A binder to this PepSY domain-containing protein faces a mixed surface: it must cover exposed hydrophobic side chains on the target's strands while accommodating charged and polar groups among and around them.

Target sequence: MITDFLLLREDGKIIDEGITVDRMSALGWKPSLVVEARWKWGGESLSLANPLGLLAIVVPDRERLAILLNTDESRLIATLHVVDGSTQSLTKIPDRLAINDKLEEGTFSWLEYFPHDSKSVFSCMYTKKRDQAIYRVDIDAISGSVLLVQPSR

Starting nanobody (VHH): QLQLVESGGGLVQAGGSLRLSCTASGFALKMGWFRQGPGKEREFVASISPSGSSTNYADSVKGRFTISRDNAKNTLYLQMNSLKSEDTAVYYCAAGGSPFYDFPFDGGGYDYWGKGTRVTVSS

Predicted starting complex, target first:
Amino acid sequence: MITDFLLLREDGKIIDEGITVDRMSALGWKPSLVVEARWKWGGESLSLANPLGLLAIVVPDRERLAILLNTDESRLIATLHVVDGSTQSLTKIPDRLAINDKLEEGTFSWLEYFPHDSKSVFSCMYTKKRDQAIYRVDIDAISGSVLLVQPSR
Amino acid sequence: QLQLVESGGGLVQAGGSLRLSCTASGFALKMGWFRQGPGKEREFVASISPSGSSTNYADSVKGRFTISRDNAKNTLYLQMNSLKSEDTAVYYCAAGGSPFYDFPFDGGGYDYWGKGTRVTVSS
Repeated sequence: MITDFLLLREDGKIIDEGITVDRMSALGWKPSLVVEARWKWGGESLSLANPLGLLAIVVPDRERLAILLNTDESRLIATLHVVDGSTQSLTKIPDRLAINDKLEEGTFSWLEYFPHDSKSVFSCMYTKKRDQAIYRVDIDAISGSVLLVQPSR
Repeated sequence: QLQLVESGGGLVQAGGSLRLSCTASGFALKMGWFRQGPGKEREFVASISPSGSSTNYADSVKGRFTISRDNAKNTLYLQMNSLKSEDTAVYYCAAGGSPFYDFPFDGGGYDYWGKGTRVTVSS
């Protein structure tokens, strides 16, 4: 099970699961790029870094991370992965999705929790290349399968 | 270049309610409300994730204010109830431009700001 999850900022400051906006403000923090995710598994320390930036969340079952890795300096192009919490193995989620029975290309742009009965599910935002339409996509982290594609705008 | 326009400010009596709106010129990722009272520094009020599923509040407004968003209209809302004189401020809408600065537990990463809307709470 994933424990002691934190994010490291480029300025050297650490965001743990308990930090609040009020705390950051009281400490005088300025905006900074997030460049590393760190966690423990059975006492072993594990980490993944990307100097171009990353966004990571712990999937609610605490067996896996969902991670968005920036792949260029524009910060508009990212790759989505599921990370095995015990091994650090990455499984890329394909950026081609079936939408209205058509295979589309696009990019992932955000990670978050949506309320869901299954604890292995996480959500992301996906921008379709053809028309720039934006979708919420729910993904099963165990299988990597897309469970829902819903227009966001 | 994302543009943000606040509305809904005004004069209200203590204990009253007011709803602020912020219309964005396009889809924004993380959004939030900030405020600046007379002679004070700008302070965080509330934030909301791109889908609307995750929210954060400053302790001073928890239980009184509710942030929400309507992505079909590119509009952010702040419902303010049980208003107090210390809520008197200019309220600013803010939006992040990068998912890699806009982590939900980080107070930074807002690149776009509105010009603000004034709220005055009279006793």

All structures and outcomes here are a model's predictions, plausible but untested by experiment. Numbering is sequential along each chain and follows no antibody scheme.

## Design 1

Problem: What does P50E/P99W/F100M, spanning the binder's CDR2 and CDR3 loops, do to the starting design?

Solution: It ranks far lower. Originally, both prolines rest against target W110, and F100 nestles among target L54, L68, L69 and A78. The variant cannot be placed reliably. Disturbed hydrophobic packing is a plausible cause, but no single swap can be blamed.

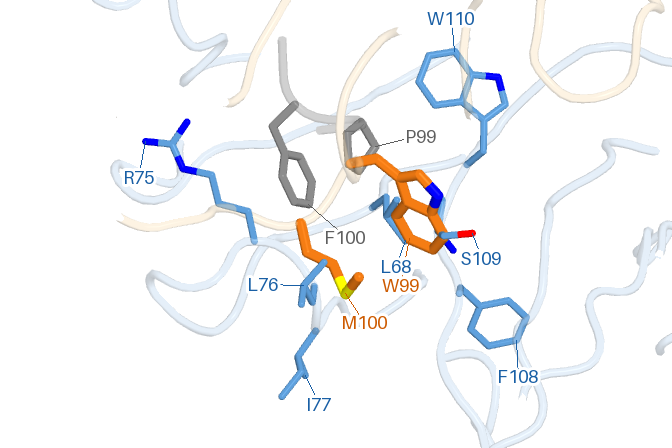
F100M and P99W laid onto the earlier pose near target L68, R75 and W110, with old side chains gray, new ones orange and target residues blue. Only one of the repeated predictions is pictured each time, with dashes for its possible hydrogen bonds; the description keeps to bonds found in a majority of the models.

## Design 2

Problem: How does S51K/F105L fare?

Solution: The pair is predicted to be severely damaging, leaving no dependable pose. Binder S51 originally hydrogen-bonds to target E112, while F105 only grazes target M24. Lysine complements glutamate in charge, but may be too long to replace serine here.

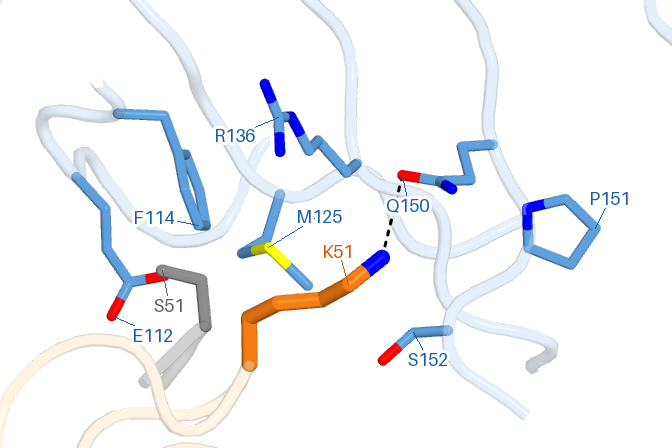
S51K near target E112, F114 and M125.

## Design 3

Problem: What follows from P50L/S53M/D102E?

Solution: This design ranks far lower, and its placement is uncertain. In the starting binder, P50 meets target W110, S53 meets target F114, and D102 has no steady partner. Larger side chains may crowd CDR2 against those aromatic rings.

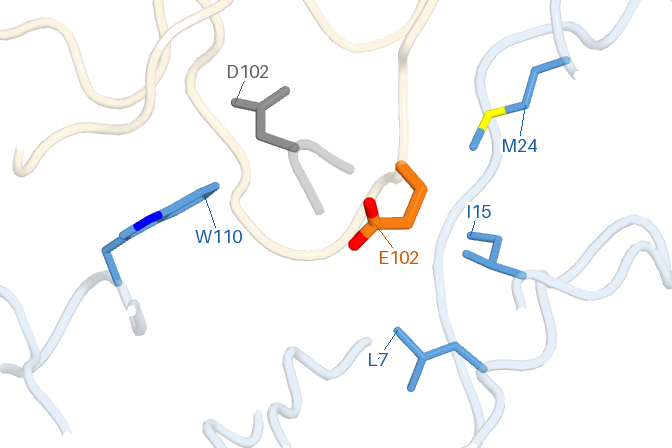
D102E laid onto the earlier pose, with target L7, I15, M24 and W110.

## Design 4

Problem: What about P50V/S53N, both in CDR2?

Solution: The swaps are predicted to be damaging. With no reliable pose, the fate of their contacts with target W110 and F114 is unknown. Valine is hydrophobic but lacks proline's backbone constraint, which may matter here.

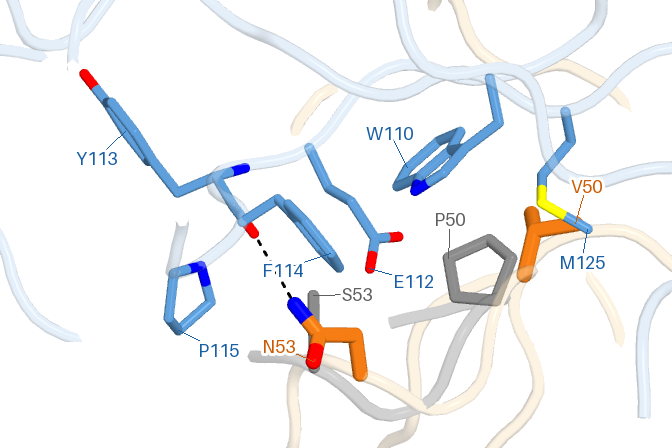
P50V and S53N near target W110, E112 and F114.

## Design 5

Problem: How does P99N/D106N in CDR3 compare with the start?

Solution: It ranks lower and has no trustworthy pose. Binder P99 originally lies against target S109 and W110, whereas D106 lacks a consistent contact. A polar amide may suit the tryptophan surface less than proline's ring does.

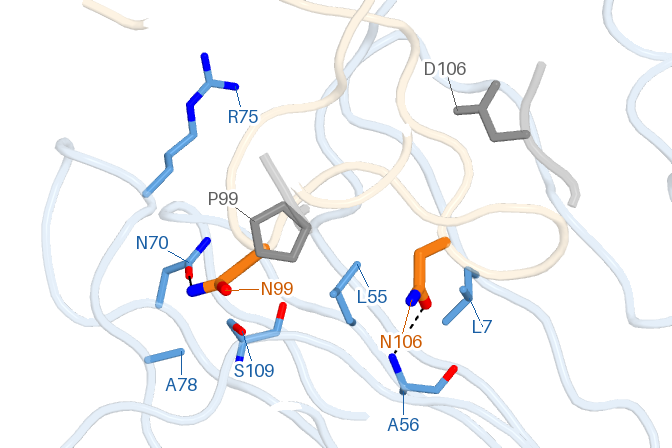
P99N and D106N with target L55, N70 and S109.

## Design 6

Problem: What happens with D102S/F105Y?

Solution: The pair is predicted to be tolerated, ranking about level with the start, and is not kept. Unlike D102, binder S102 hydrogen-bonds to target R9 and pairs backbones with target S32. Y105 loses a glancing contact with target M24. The added bonds bring no evident net gain.

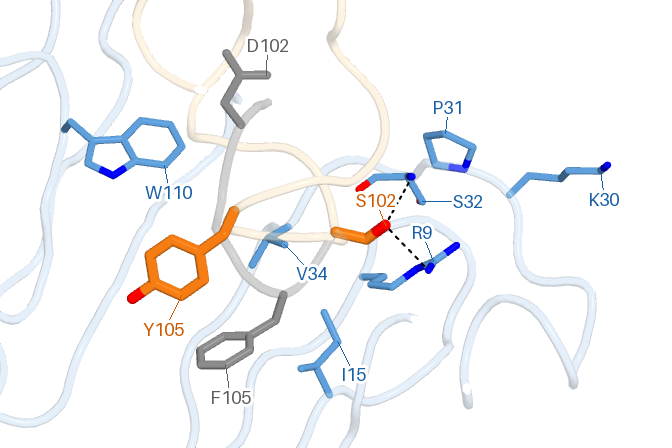
D102S and F105Y near target R9, P31 and S32, with the old binder laid onto the new pose.

## Design 7

Problem: Where does P50N/S98D/G107Y rank?

Solution: It ranks lower, without a settled pose. Binder S98 originally just brushes target R75, and G107 has no regular partner. Replacing P50 beside target W110 may be responsible, though added charge and bulk could also reshape CDR3.

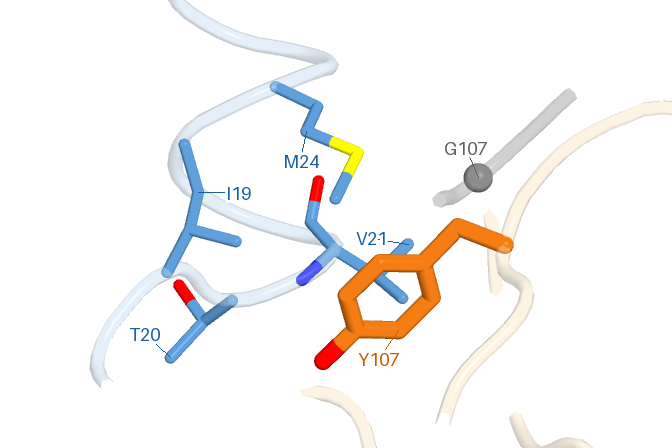
G107Y laid onto the earlier pose, near target I19, V21 and M24.

## Design 8

Problem: What is the effect of F27Y/S53T/D106S?

Solution: The combination is predicted to be damaging. Beforehand, F27 in CDR1 contacts target I134, S53 contacts target F114, and D106 has no lasting contact. An extra hydroxyl or methyl might fit poorly, but the new pose is too uncertain to tell.

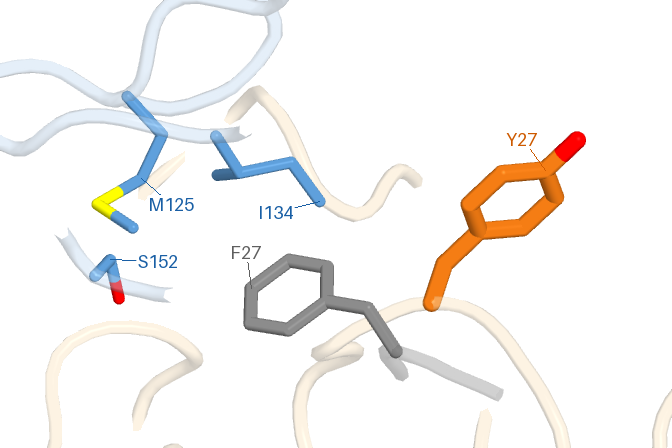
F27Y laid onto the earlier pose, beside target M125, I134 and S152.

## Design 9

Problem: How does P50V/F103Y perform?

Solution: It ranks lower and cannot be positioned with confidence. In the start, binder P50 sits against target W110, which F103 only skims. Sharing P50V with design 4 casts suspicion on that swap without isolating it.

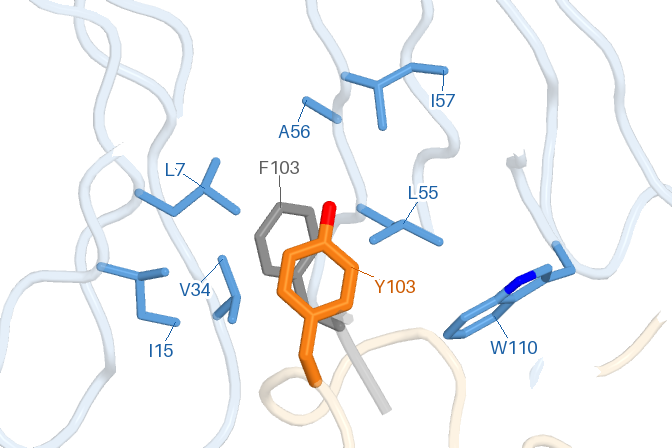
F103Y with target V34, L55 and W110.

## Design 10

Problem: What comes of K30R/G96A, in CDR1 and at the base of CDR3?

Solution: It ranks far higher and becomes the best design so far. Binder R30, like lysine, only grazes target W110, and neither residue at 96 makes steady contact, so direct contacts do not explain the gain. Elsewhere, binder F100 gains target L55, N71 adds packing against target S152, P104 replaces F44 against target V21, and P99 loses target S109. The pair may act by shifting the loops.

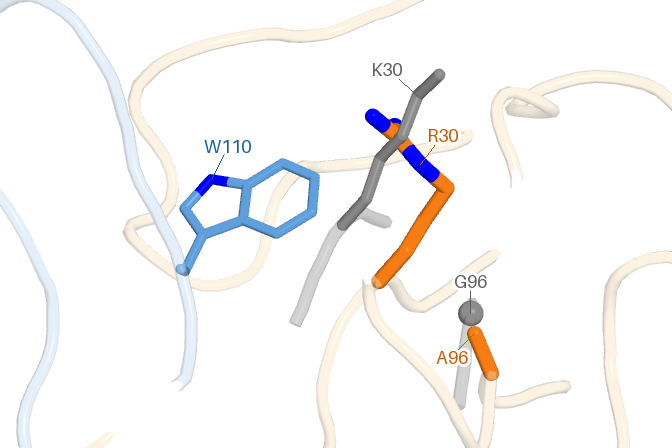
K30R and G96A with target W110.

## Design 11

Problem: With K30R/G96A carried forward, what does L29Q/Y101W/G107S do?

Solution: The trio is predicted to be advantageous, giving a new best design so far. Binder W101, like tyrosine, covers target loop residues P31, S32 and L33, perhaps more fully. Position 29 still skims target S109, and 107 remains without a partner. Binder P99 and F100 pick up target S109 and A78, respectively, while F100 loses its backbone bond to target V34, and D102 loses its salt bridge to target R9 and contact with I15. No swap earns the credit alone.

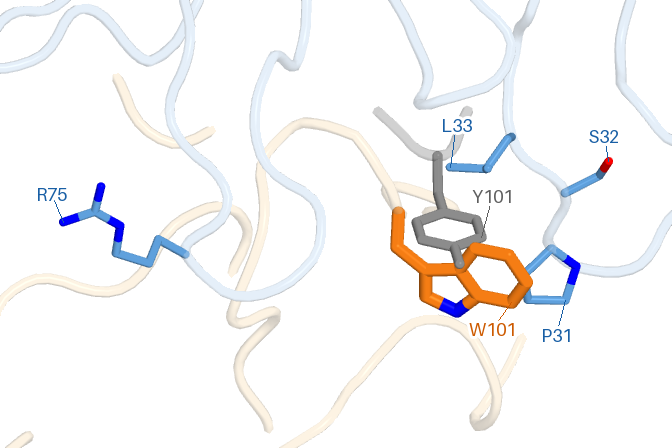
Y101W beside target P31, S32 and L33.

## Design 12

Problem: Building on design 11, how does F100L/F105Y fare?

Solution: It ranks far lower. Binder L100 keeps target G53, L54, L68 and N70 but loses L55, L69 and A78, suggesting that leucine underfills this hydrophobic patch. Y105 retains target V21 and S25 and adds a hydrogen bond to D22 on that helix, which does not rescue the pair.

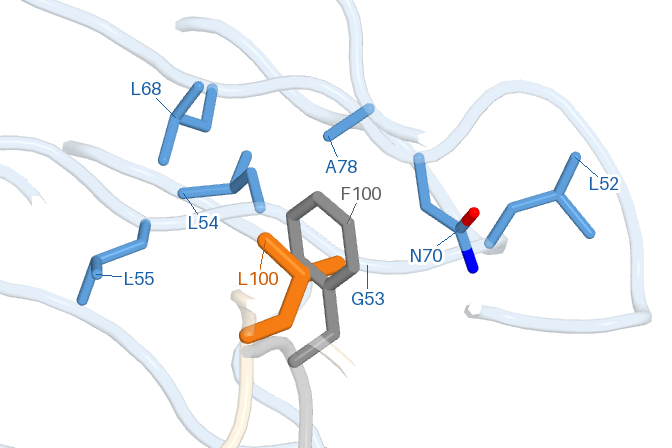
F100L among target L54, L55, L68 and A78.

## Design 13

Problem: What does Q29A/P50A do to the best design so far?

Solution: The swaps are predicted to be severely damaging, and no reliable pose emerges. Binder Q29 scarcely reaches target S109, so removing P50's ring from target W110 seems the likelier cause.

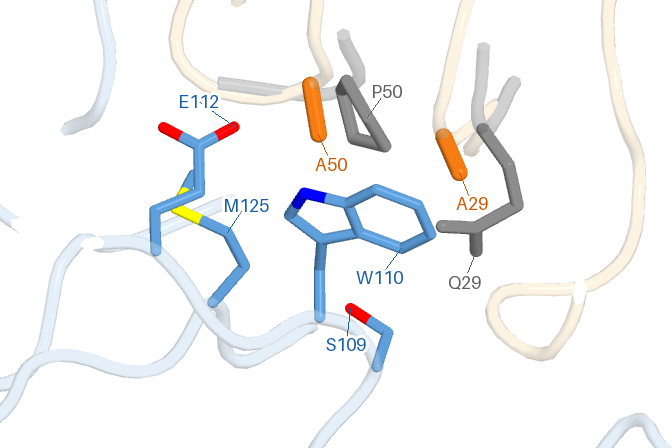
P50A and Q29A near target S109, W110 and E112.

## Design 14

Problem: How does W101L/F105I/D106M compare?

Solution: This design ranks far lower. Binder L101 no longer reaches target L33, while I105 keeps target V21 and S25. D106 by now forms a salt bridge with target K30 and touches P31, and methionine gives up both. Binder N71 also loses packing against target S152. Reduced aromatic coverage and lost charge pairing may both contribute.

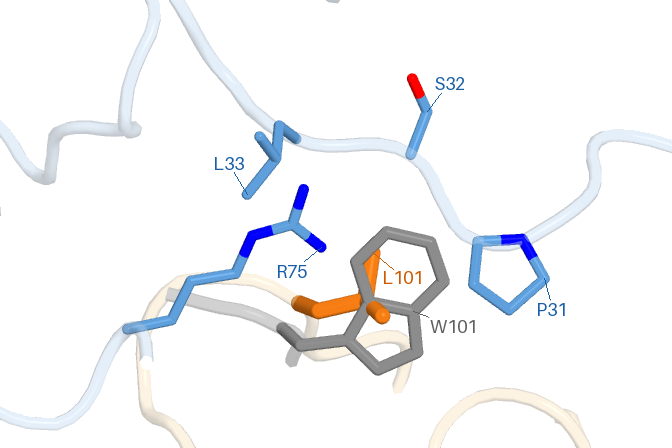
W101L beside target P31, S32 and L33.

## Design 15

Problem: What results from S53N/F103H?

Solution: It ranks lower than design 11. Binder N53 keeps the hydrogen bond to target E112 but loses F114. H103 bonds to the backbone of target W29 but leaves M24. Elsewhere, hydrogen bonds appear while packing against target M125, S109 and L69 recedes. The polar gains apparently fail to repay the lost packing.

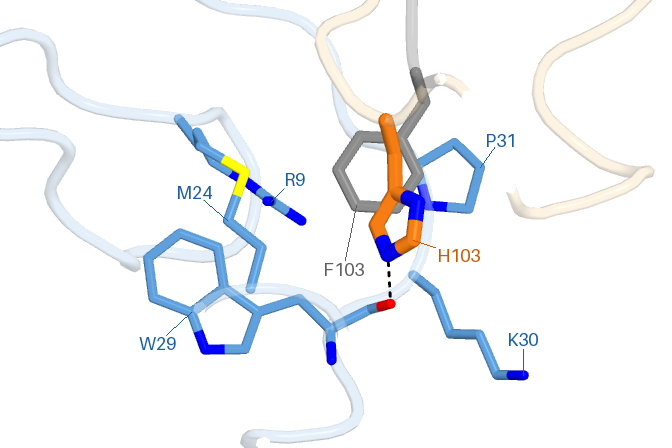
F103H near target M24, W29, K30 and P31.

## What this target wants

The best overall is design 11, carrying L29Q/K30R/G96A/Y101W/G107S. It ranks far higher than the start, with a moderately confident predicted interface.

Final sequence: QLQLVESGGGLVQAGGSLRLSCTASGFAQRMGWFRQGPGKEREFVASISPSGSSTNYADSVKGRFTISRDNAKNTLYLQMNSLKSEDTAVYYCAAAGSPFWDFPFDSGGYDYWGKGTRVTVSS

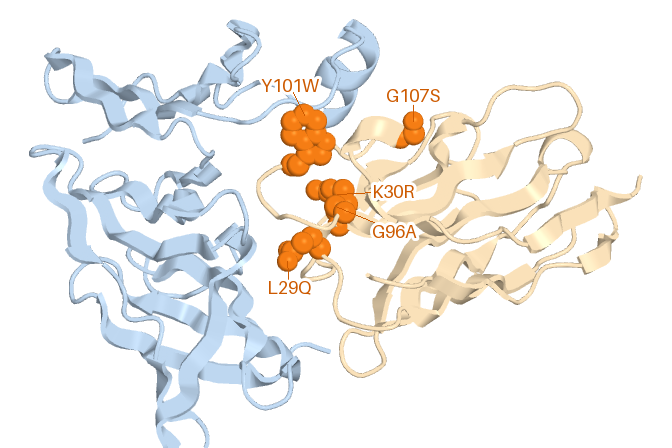
The final complex, with the target pale blue, the binder pale orange and side chains that differ from the start as orange spheres.

The predictions favor an aromatic CDR3: F100 on the target's leucine-rich strands, W101 over its P31 to L33 loop, and F103 and F105 against its helix at M24 and V21. They also favor prolines at binder positions 50 and 99 against target W110, small serines at 51 and 53 bonding to target E112, and F27 against target M125 and I134. Binder D106 and K62 supply complementary charges for target K30 and D22. Binder R30 and A96 are favored as a pair despite little direct contact.

The predictions disfavor replacing those prolines, enlarging those serines, putting leucine at 100 or 101, or trading packing for extra hydrogen bonds. Because every design combines swaps, these preferences for individual positions remain inferences.